Researcher: The target is a ribosome hibernation promoting factor from a Leptospiraceae bacterium: MDISYHWHNVEQSDAIEDYTNKKIQKLADHFSSLMSAVVRFKVEKLDQFVELAIDADGHQFIASERDHDLYAAIDLAEEKLEKQIRRHKEKHLSKRHRPRNP

The starting nanobody, numbered sequentially along its chain, is: QVQLQESGGGLVQAGGSLRLSCAASGRTSGSLVMAWFRQTPGKEREFVAAINLSNDITLYADSVKGRLTISRGNAKNTVSLQMNVLKPDDTAVYYCAATERRRGDEMDYWGQGTQVTVSS

Predicted starting complex, target first:
Amino acid sequence: MDISYHWHNVEQSDAIEDYTNKKIQKLADHFSSLMSAVVRFKVEKLDQFVELAIDADGHQFIASERDHDLYAAIDLAEEKLEKQIRRHKEKHLSKRHRPRNP
Amino acid sequence: QVQLQESGGGLVQAGGSLRLSCAASGRTSGSLVMAWFRQTPGKEREFVAAINLSNDITLYADSVKGRLTISRGNAKNTVSLQMNVLKPDDTAVYYCAATERRRGDEMDYWGQGTQVTVSS
Repeated sequence: MDISYHWHNVEQSDAIEDYTNKKIQKLADHFSSLMSAVVRFKVEKLDQFVELAIDADGHQFIASERDHDLYAAIDLAEEKLEKQIRRHKEKHLSKRHRPRNP
Repeated sequence: QVQLQESGGGLVQAGGSLRLSCAASGRTSGSLVMAWFRQTPGKEREFVAAINLSNDITLYADSVKGRLTISRGNAKNTVSLQMNVLKPDDTAVYYCAATERRRGDEMDYWGQGTQVTVSS
């Protein structure tokens, strides 16, 4: 799995990247394969921002969050992506079982 | 409901070191983020560093990276700011601040401030 990190106005941290890797791995468990992820971190005043973008199984999932604590922002972004992934899976299951006139 | 008490300020030569401490007393309802800000006369308070006491994750302003280190202190709800390789530009009143909020630039609690003066 390829994960690219971009840091703006905040010092790179191996601990934060390791934490984020674990979160992305948890999301990757929903897919047959995870193609790539791009993570962007930014600081503006007290707010710390993360953007998580995941390309998996032919689809792109993206979420952005902010918090005073970058780890909390990562948690919130992961929660947003989890919801998007679940909705995507429900849509695909619904298409398979949904009766429609051709 | 949270009171903050700073200590450790003073006069130091350029290139020297100083350690600030801040103790929080009173009741908290959850996780507490503690931070250091600084202010020089005629300028707005600027963010220096923060630590989330729930998980010890730290963050720093670009201007202080590699020289200033925020950490949890030895006592409960205590943080410190280790200041190394001090420059005259680091001269300021240093404020301890804290919040239970999750977003925004606002701190709920402020200390009285402690003066740090770096001579050339």

How does it sit?

Modeller: The prediction cannot place it reliably on the target. All the structures and binding outcomes we discuss are computed, and none is measured.

Researcher: What do G104D and D105E in the nanobody's CDR3 do?

Modeller: The variant underperforms the start in silico. It adds an acid and lengthens another, but neither design has a dependable placement, so contacts cannot say why.

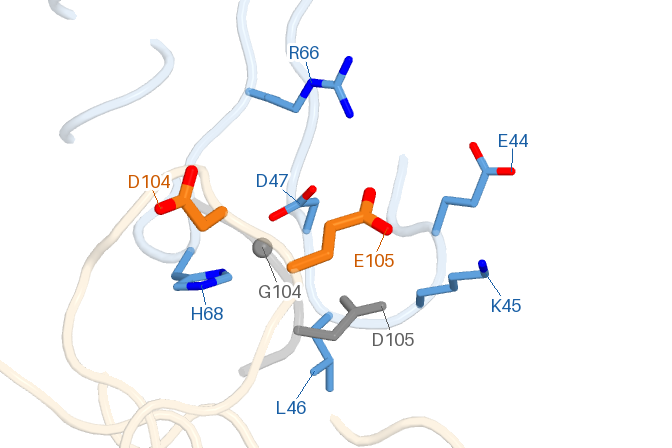
G104D and D105E near target K45, L46, D47 and H68, with old side chains gray, new ones orange and target residues blue. Only one of the repeated predictions is pictured each time, with dashes for its possible hydrogen bonds; some don't hold up in repeat predictions, and the text doesn't count them.

Researcher: And R101W with E106K, in the same loop?

Modeller: That is expected to be a weaker binder than the start. An aromatic ring and a charge reversal leave the placement uncertain.

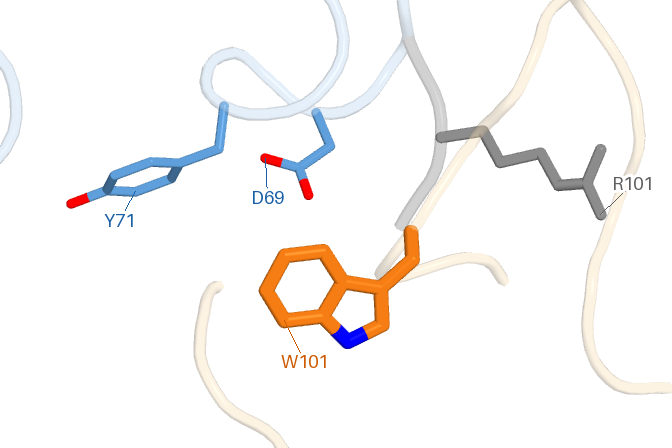
R101W with target D69 and Y71.

Researcher: What about G104L alone?

Modeller: It underperforms in silico. Leucine adds bulk and limits glycine's backbone freedom, but no trustworthy interface shows whether either matters.

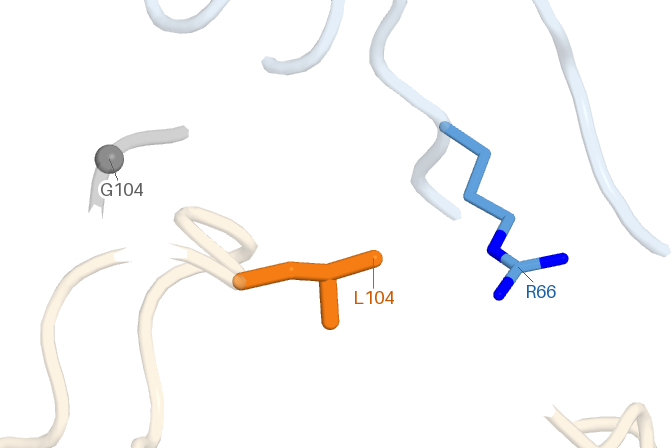
G104L with target R66.

Researcher: R101S together with G104D?

Modeller: Weaker binding than the start is predicted. CDR3 becomes more negative, and the nanobody still finds no definite site.

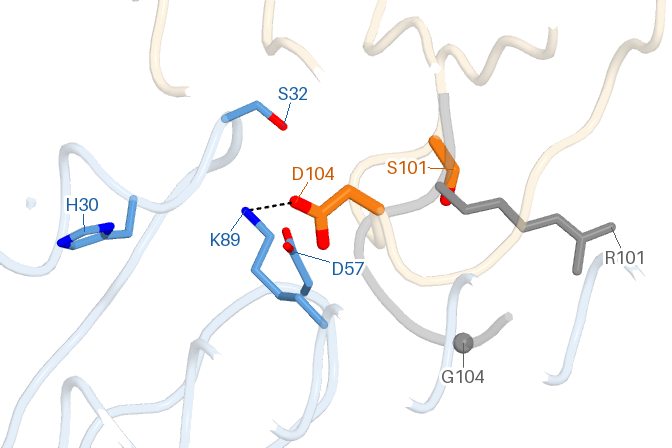
R101S and G104D with target H30, S32, D57 and K89.

Researcher: Suppose G104L comes with N52T in CDR2.

Modeller: The pair underperforms in silico, again with no reliable contacts to interpret. The start remains the template, the design that further swaps build on.

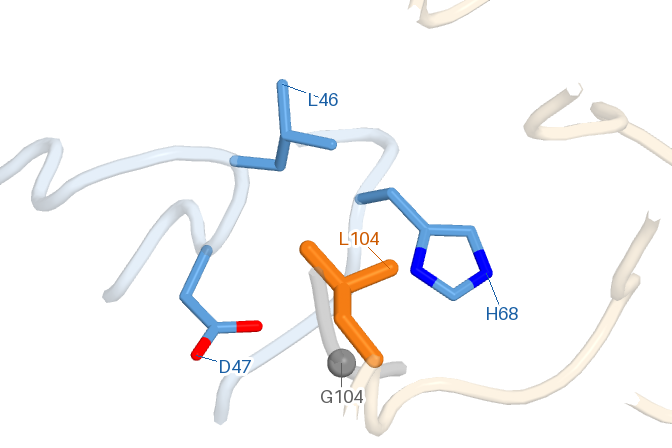
G104L with target L46, D47 and H68.

Researcher: How about N52Y and S54G, both in CDR2?

Modeller: This variant is expected to be a much stronger binder and becomes the template. The nanobody now has a defined position. Its Y52 lies against target L46, Q48 and H68 and hydrogen-bonds to the L46 backbone, while its G54 makes no lasting contact. Tyrosine offers a broad ring with a polar tip, which plausibly suits these loop and strand residues, though the swaps arrive together and neither can take sole credit.

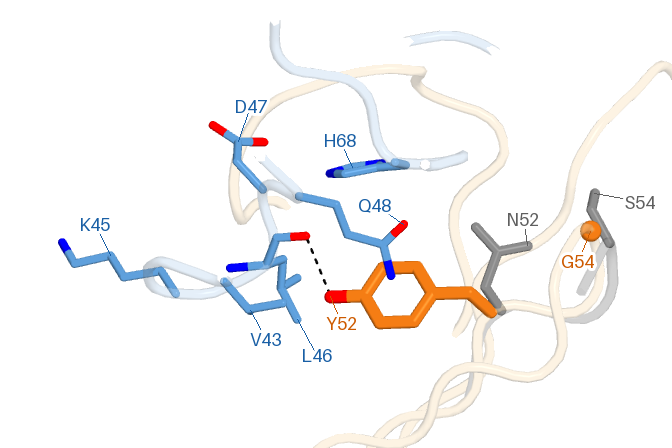
N52Y and S54G with target L46, Q48 and H68.

Researcher: What happens with Y52F?

Modeller: It underperforms the template in silico. Phenylalanine still touches target H68, but loses the hydrogen bond and the packing against L46 and Q48. Only the hydroxyl is removed, so that group probably holds the ring in place.

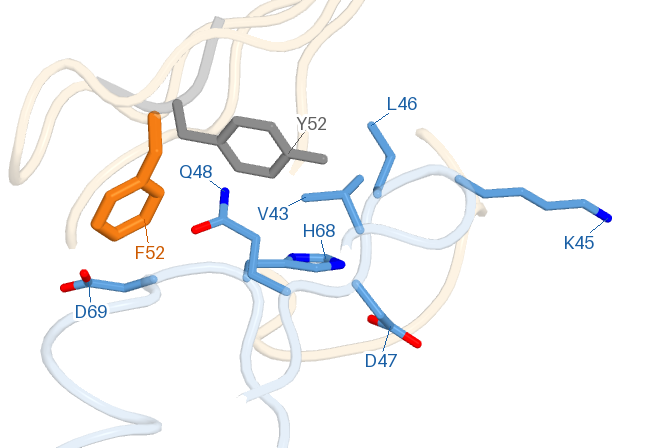
Y52F with target L46, Q48 and H68.

Researcher: And Y52L with D105R?

Modeller: Expect a far weaker binder, with no dependable placement. The tyrosine is gone, and so is the nanobody's D105, which rests against target K45 and hydrogen-bonds to the L46 backbone in the template. Arginine beside that lysine could be repelled, but either swap might be responsible.

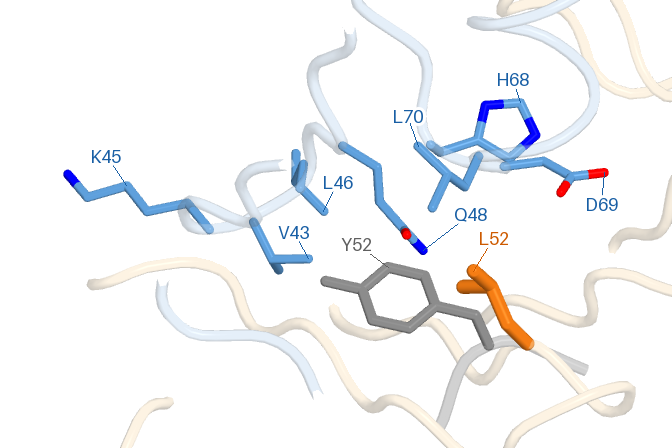
Y52L with target K45, L46, Q48 and H68.

Researcher: What about Y52F with M107L in CDR3?

Modeller: In silico, it underperforms the template. Leucine keeps methionine's contact with target L46, but F52 trades the tyrosine's contacts for one with target D69. The nanobody's D105 also loses its hydrogen bond to L46. The leucine evidently does not make up for the missing hydroxyl.

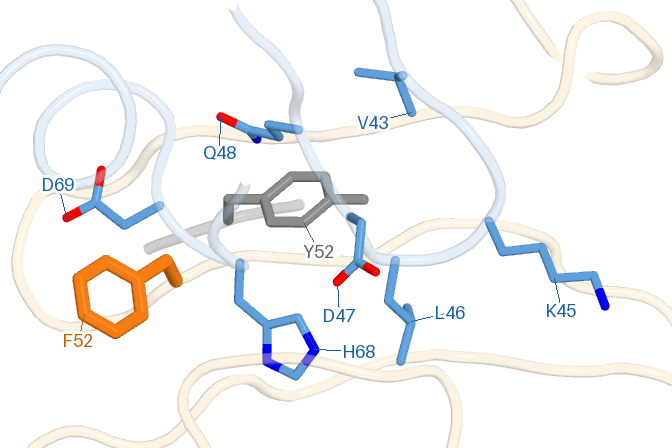
Y52F with target L46, H68 and D69.

Researcher: Y52K plus G104S?

Modeller: That is expected to be a much weaker binder, and its position becomes uncertain. Flexible lysine is a poor substitute for a flat ring. In the template, the nanobody's G104 backbone hydrogen-bonds to target D47 and H68, an arrangement serine might disturb. The two effects cannot be separated.

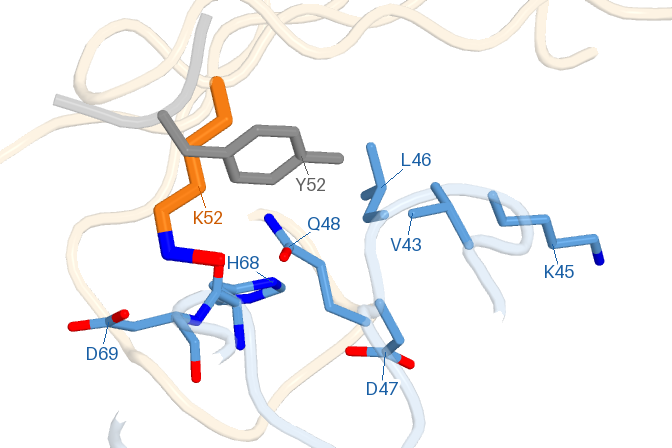
Y52K with target L46, D47, Q48 and H68.

Researcher: What of S29D in CDR1 with G54K?

Modeller: It outperforms the template by a wide margin in silico, and both swaps carry forward. K54 reaches target D69, where glycine had no steady contact, while position 29 makes none before or after. The nanobody's L32 gains contact with target H68, though its I57 leaves target I16 and L70 and its M107 leaves L46. Lysine beside an acid is an appealing explanation, but no salt bridge is indicated, and D29 may contribute indirectly.

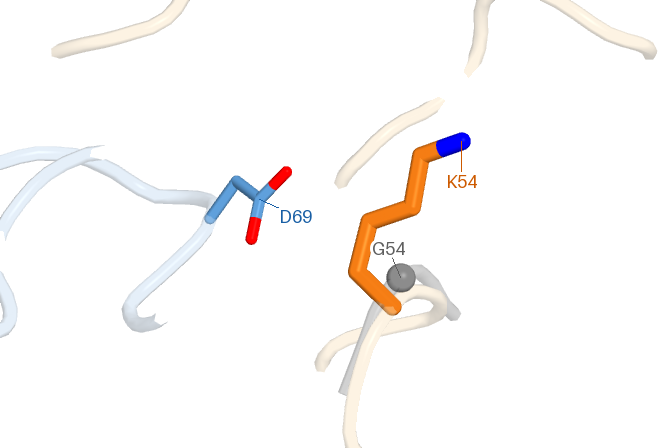
G54K with target D69.

Researcher: And N55D, next door in CDR2?

Modeller: It is expected to be a stronger binder and becomes the template. Aspartate keeps asparagine's hydrogen bond to target Q48 and its contact with Y71. It also nestles against L70, at the beginning of a target helix, and hydrogen-bonds to its backbone. The nanobody's I57 regains L70 too. Acids often suit the exposed backbone NH groups at a helix's start, which may outweigh the like charge of nearby target D69.

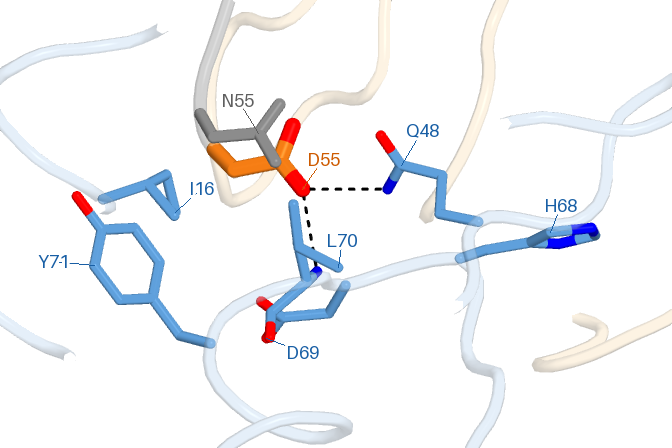
N55D with target Q48, D69, L70 and Y71.

Researcher: What does Y52F do alongside R102T in CDR3?

Modeller: The variant underperforms heavily in silico. F52 still meets target Q48 and H68 but lets go of L46. T102 preserves the backbone-to-backbone hydrogen bond with target H68, yet loses arginine's salt bridge and packing with D67. Y52F alone costs less on an earlier template, which suggests that losing the arginine adds to the damage.

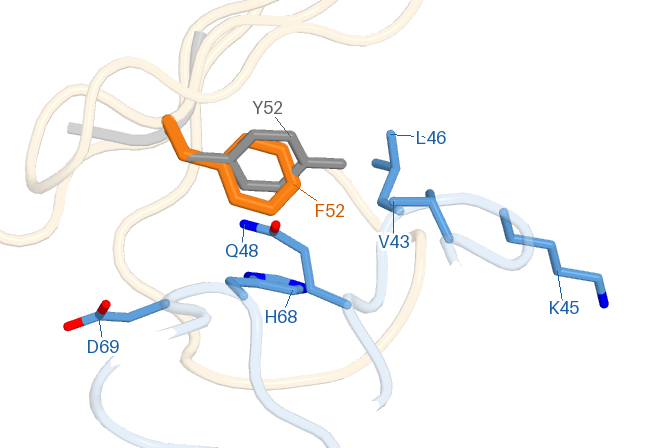
Y52F with target L46, Q48 and H68.

Researcher: And R102V by itself?

Modeller: It is expected to be a far weaker binder, and can no longer be placed reliably. Short, uncharged valine cannot pair with target D67. As a lone swap, it shows how much the prediction depends on this arginine, probably for both its reach and its charge.

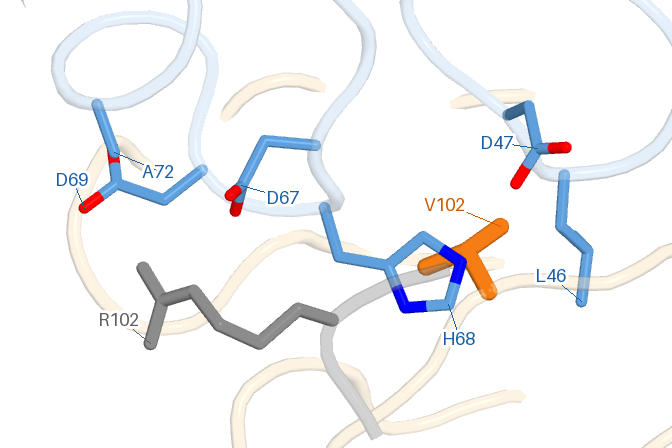
R102V with target D67, H68 and D69.

Researcher: How does Y52I fare?

Modeller: It falls far below the template in silico, without a settled position. Isoleucine has neither the ring that lies against target L46, Q48 and H68 nor the hydroxyl. Phenylalanine variants at least stay docked, so the ring appears to matter beyond simple hydrophobicity.

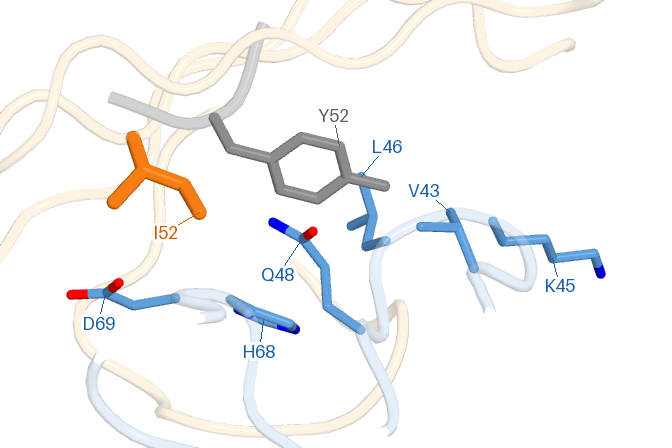
Y52I with target L46, Q48 and H68.

Researcher: What about R101E with R102K?

Modeller: Much weaker binding is predicted, and the placement is lost. The nanobody's R101 makes a backbone hydrogen bond to target H68 in the template, and glutamate would bring negative charge toward a stretch holding D67 and D69. Lysine at 102 stays positive but lacks arginine's broad, flat head. Either change could be the cause.

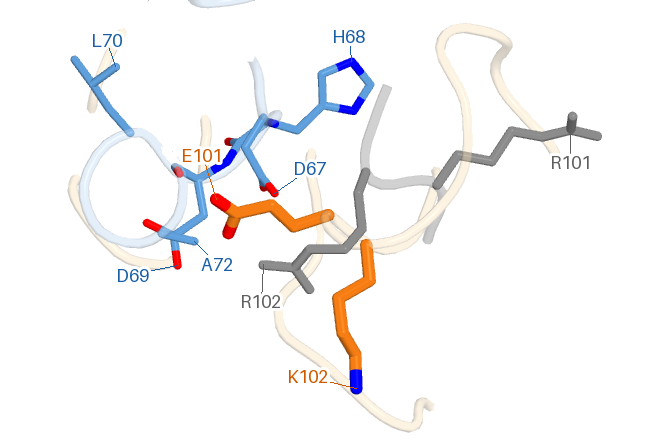
R101E and R102K with target D67, H68 and D69.

Researcher: And R103S with D105Y, in CDR3?

Modeller: This variant is expected to be a much weaker binder. In the template, R103 forms a salt bridge with target E65 and lies along R66, hydrogen-bonding to its backbone despite their like charges. Those contacts vanish, as do D105's with target K45 and L46, and the nanobody docks elsewhere. S103 and Y105 now touch target F31, S32 and K89, and Y105 also meets target H88 and H92 and hydrogen-bonds to D57. These new contacts apparently do not replace the old ones.

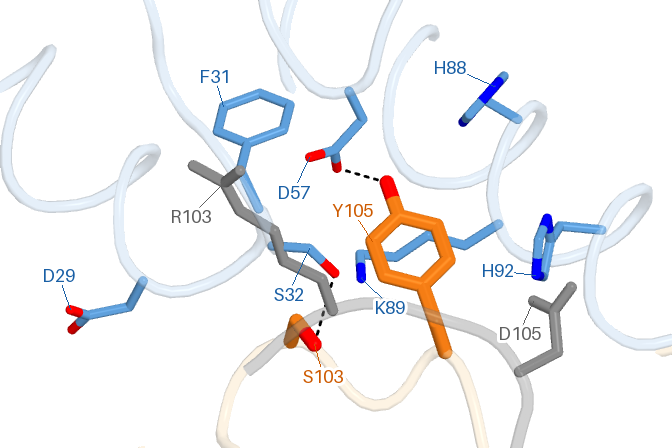
R103S and D105Y with target F31, S32, D57, H88, K89 and H92.

Researcher: Which design is best overall?

Modeller: The one carrying S29D, N52Y, S54K and N55D relative to the start, which it far outperforms in silico, with a confidently modelled interface: QVQLQESGGGLVQAGGSLRLSCAASGRTDGSLVMAWFRQTPGKEREFVAAIYLKDDITLYADSVKGRLTISRGNAKNTVSLQMNVLKPDDTAVYYCAATERRRGDEMDYWGQGTQVTVSS

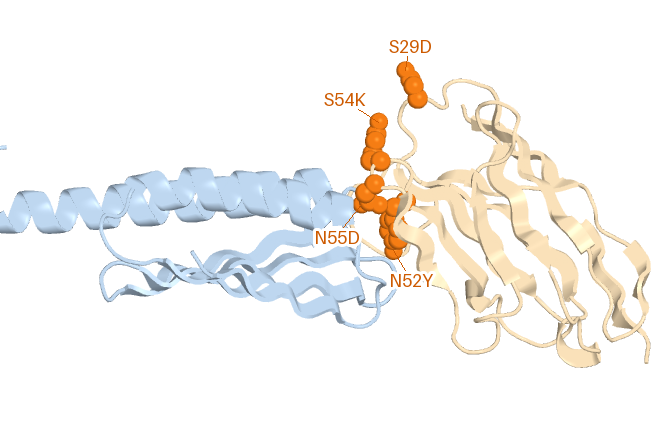
The final complex, with the target pale blue, the binder pale orange and side chains that differ from the start as orange spheres.

Researcher: So what does this target want from a binder?

Modeller: The predictions favor gripping two neighbouring stretches of the target, V43 to Q48 and E65 to Y71. The best-supported needs are tyrosine at nanobody position 52, bridging target L46, Q48 and H68, and arginine at 102, pairing with D67. Aspartate at 55 suits the helix start at target L70, and lysine at 54 sits by D69, though its benefit is inseparable from that of the nanobody's D29.

They also favor keeping the nanobody's R101, R103, G104 and D105, which hydrogen-bond along those stretches, although on a docked template these are only changed in combination. Hydrophobic support comes from its L32 and V33 at target H68, F47 at L46, I57 at L70 and L59 at V43. They argue against removing the hydroxyl or ring at 52, putting a short neutral residue at 102, or stripping or reversing the charges that CDR3 presents to the target.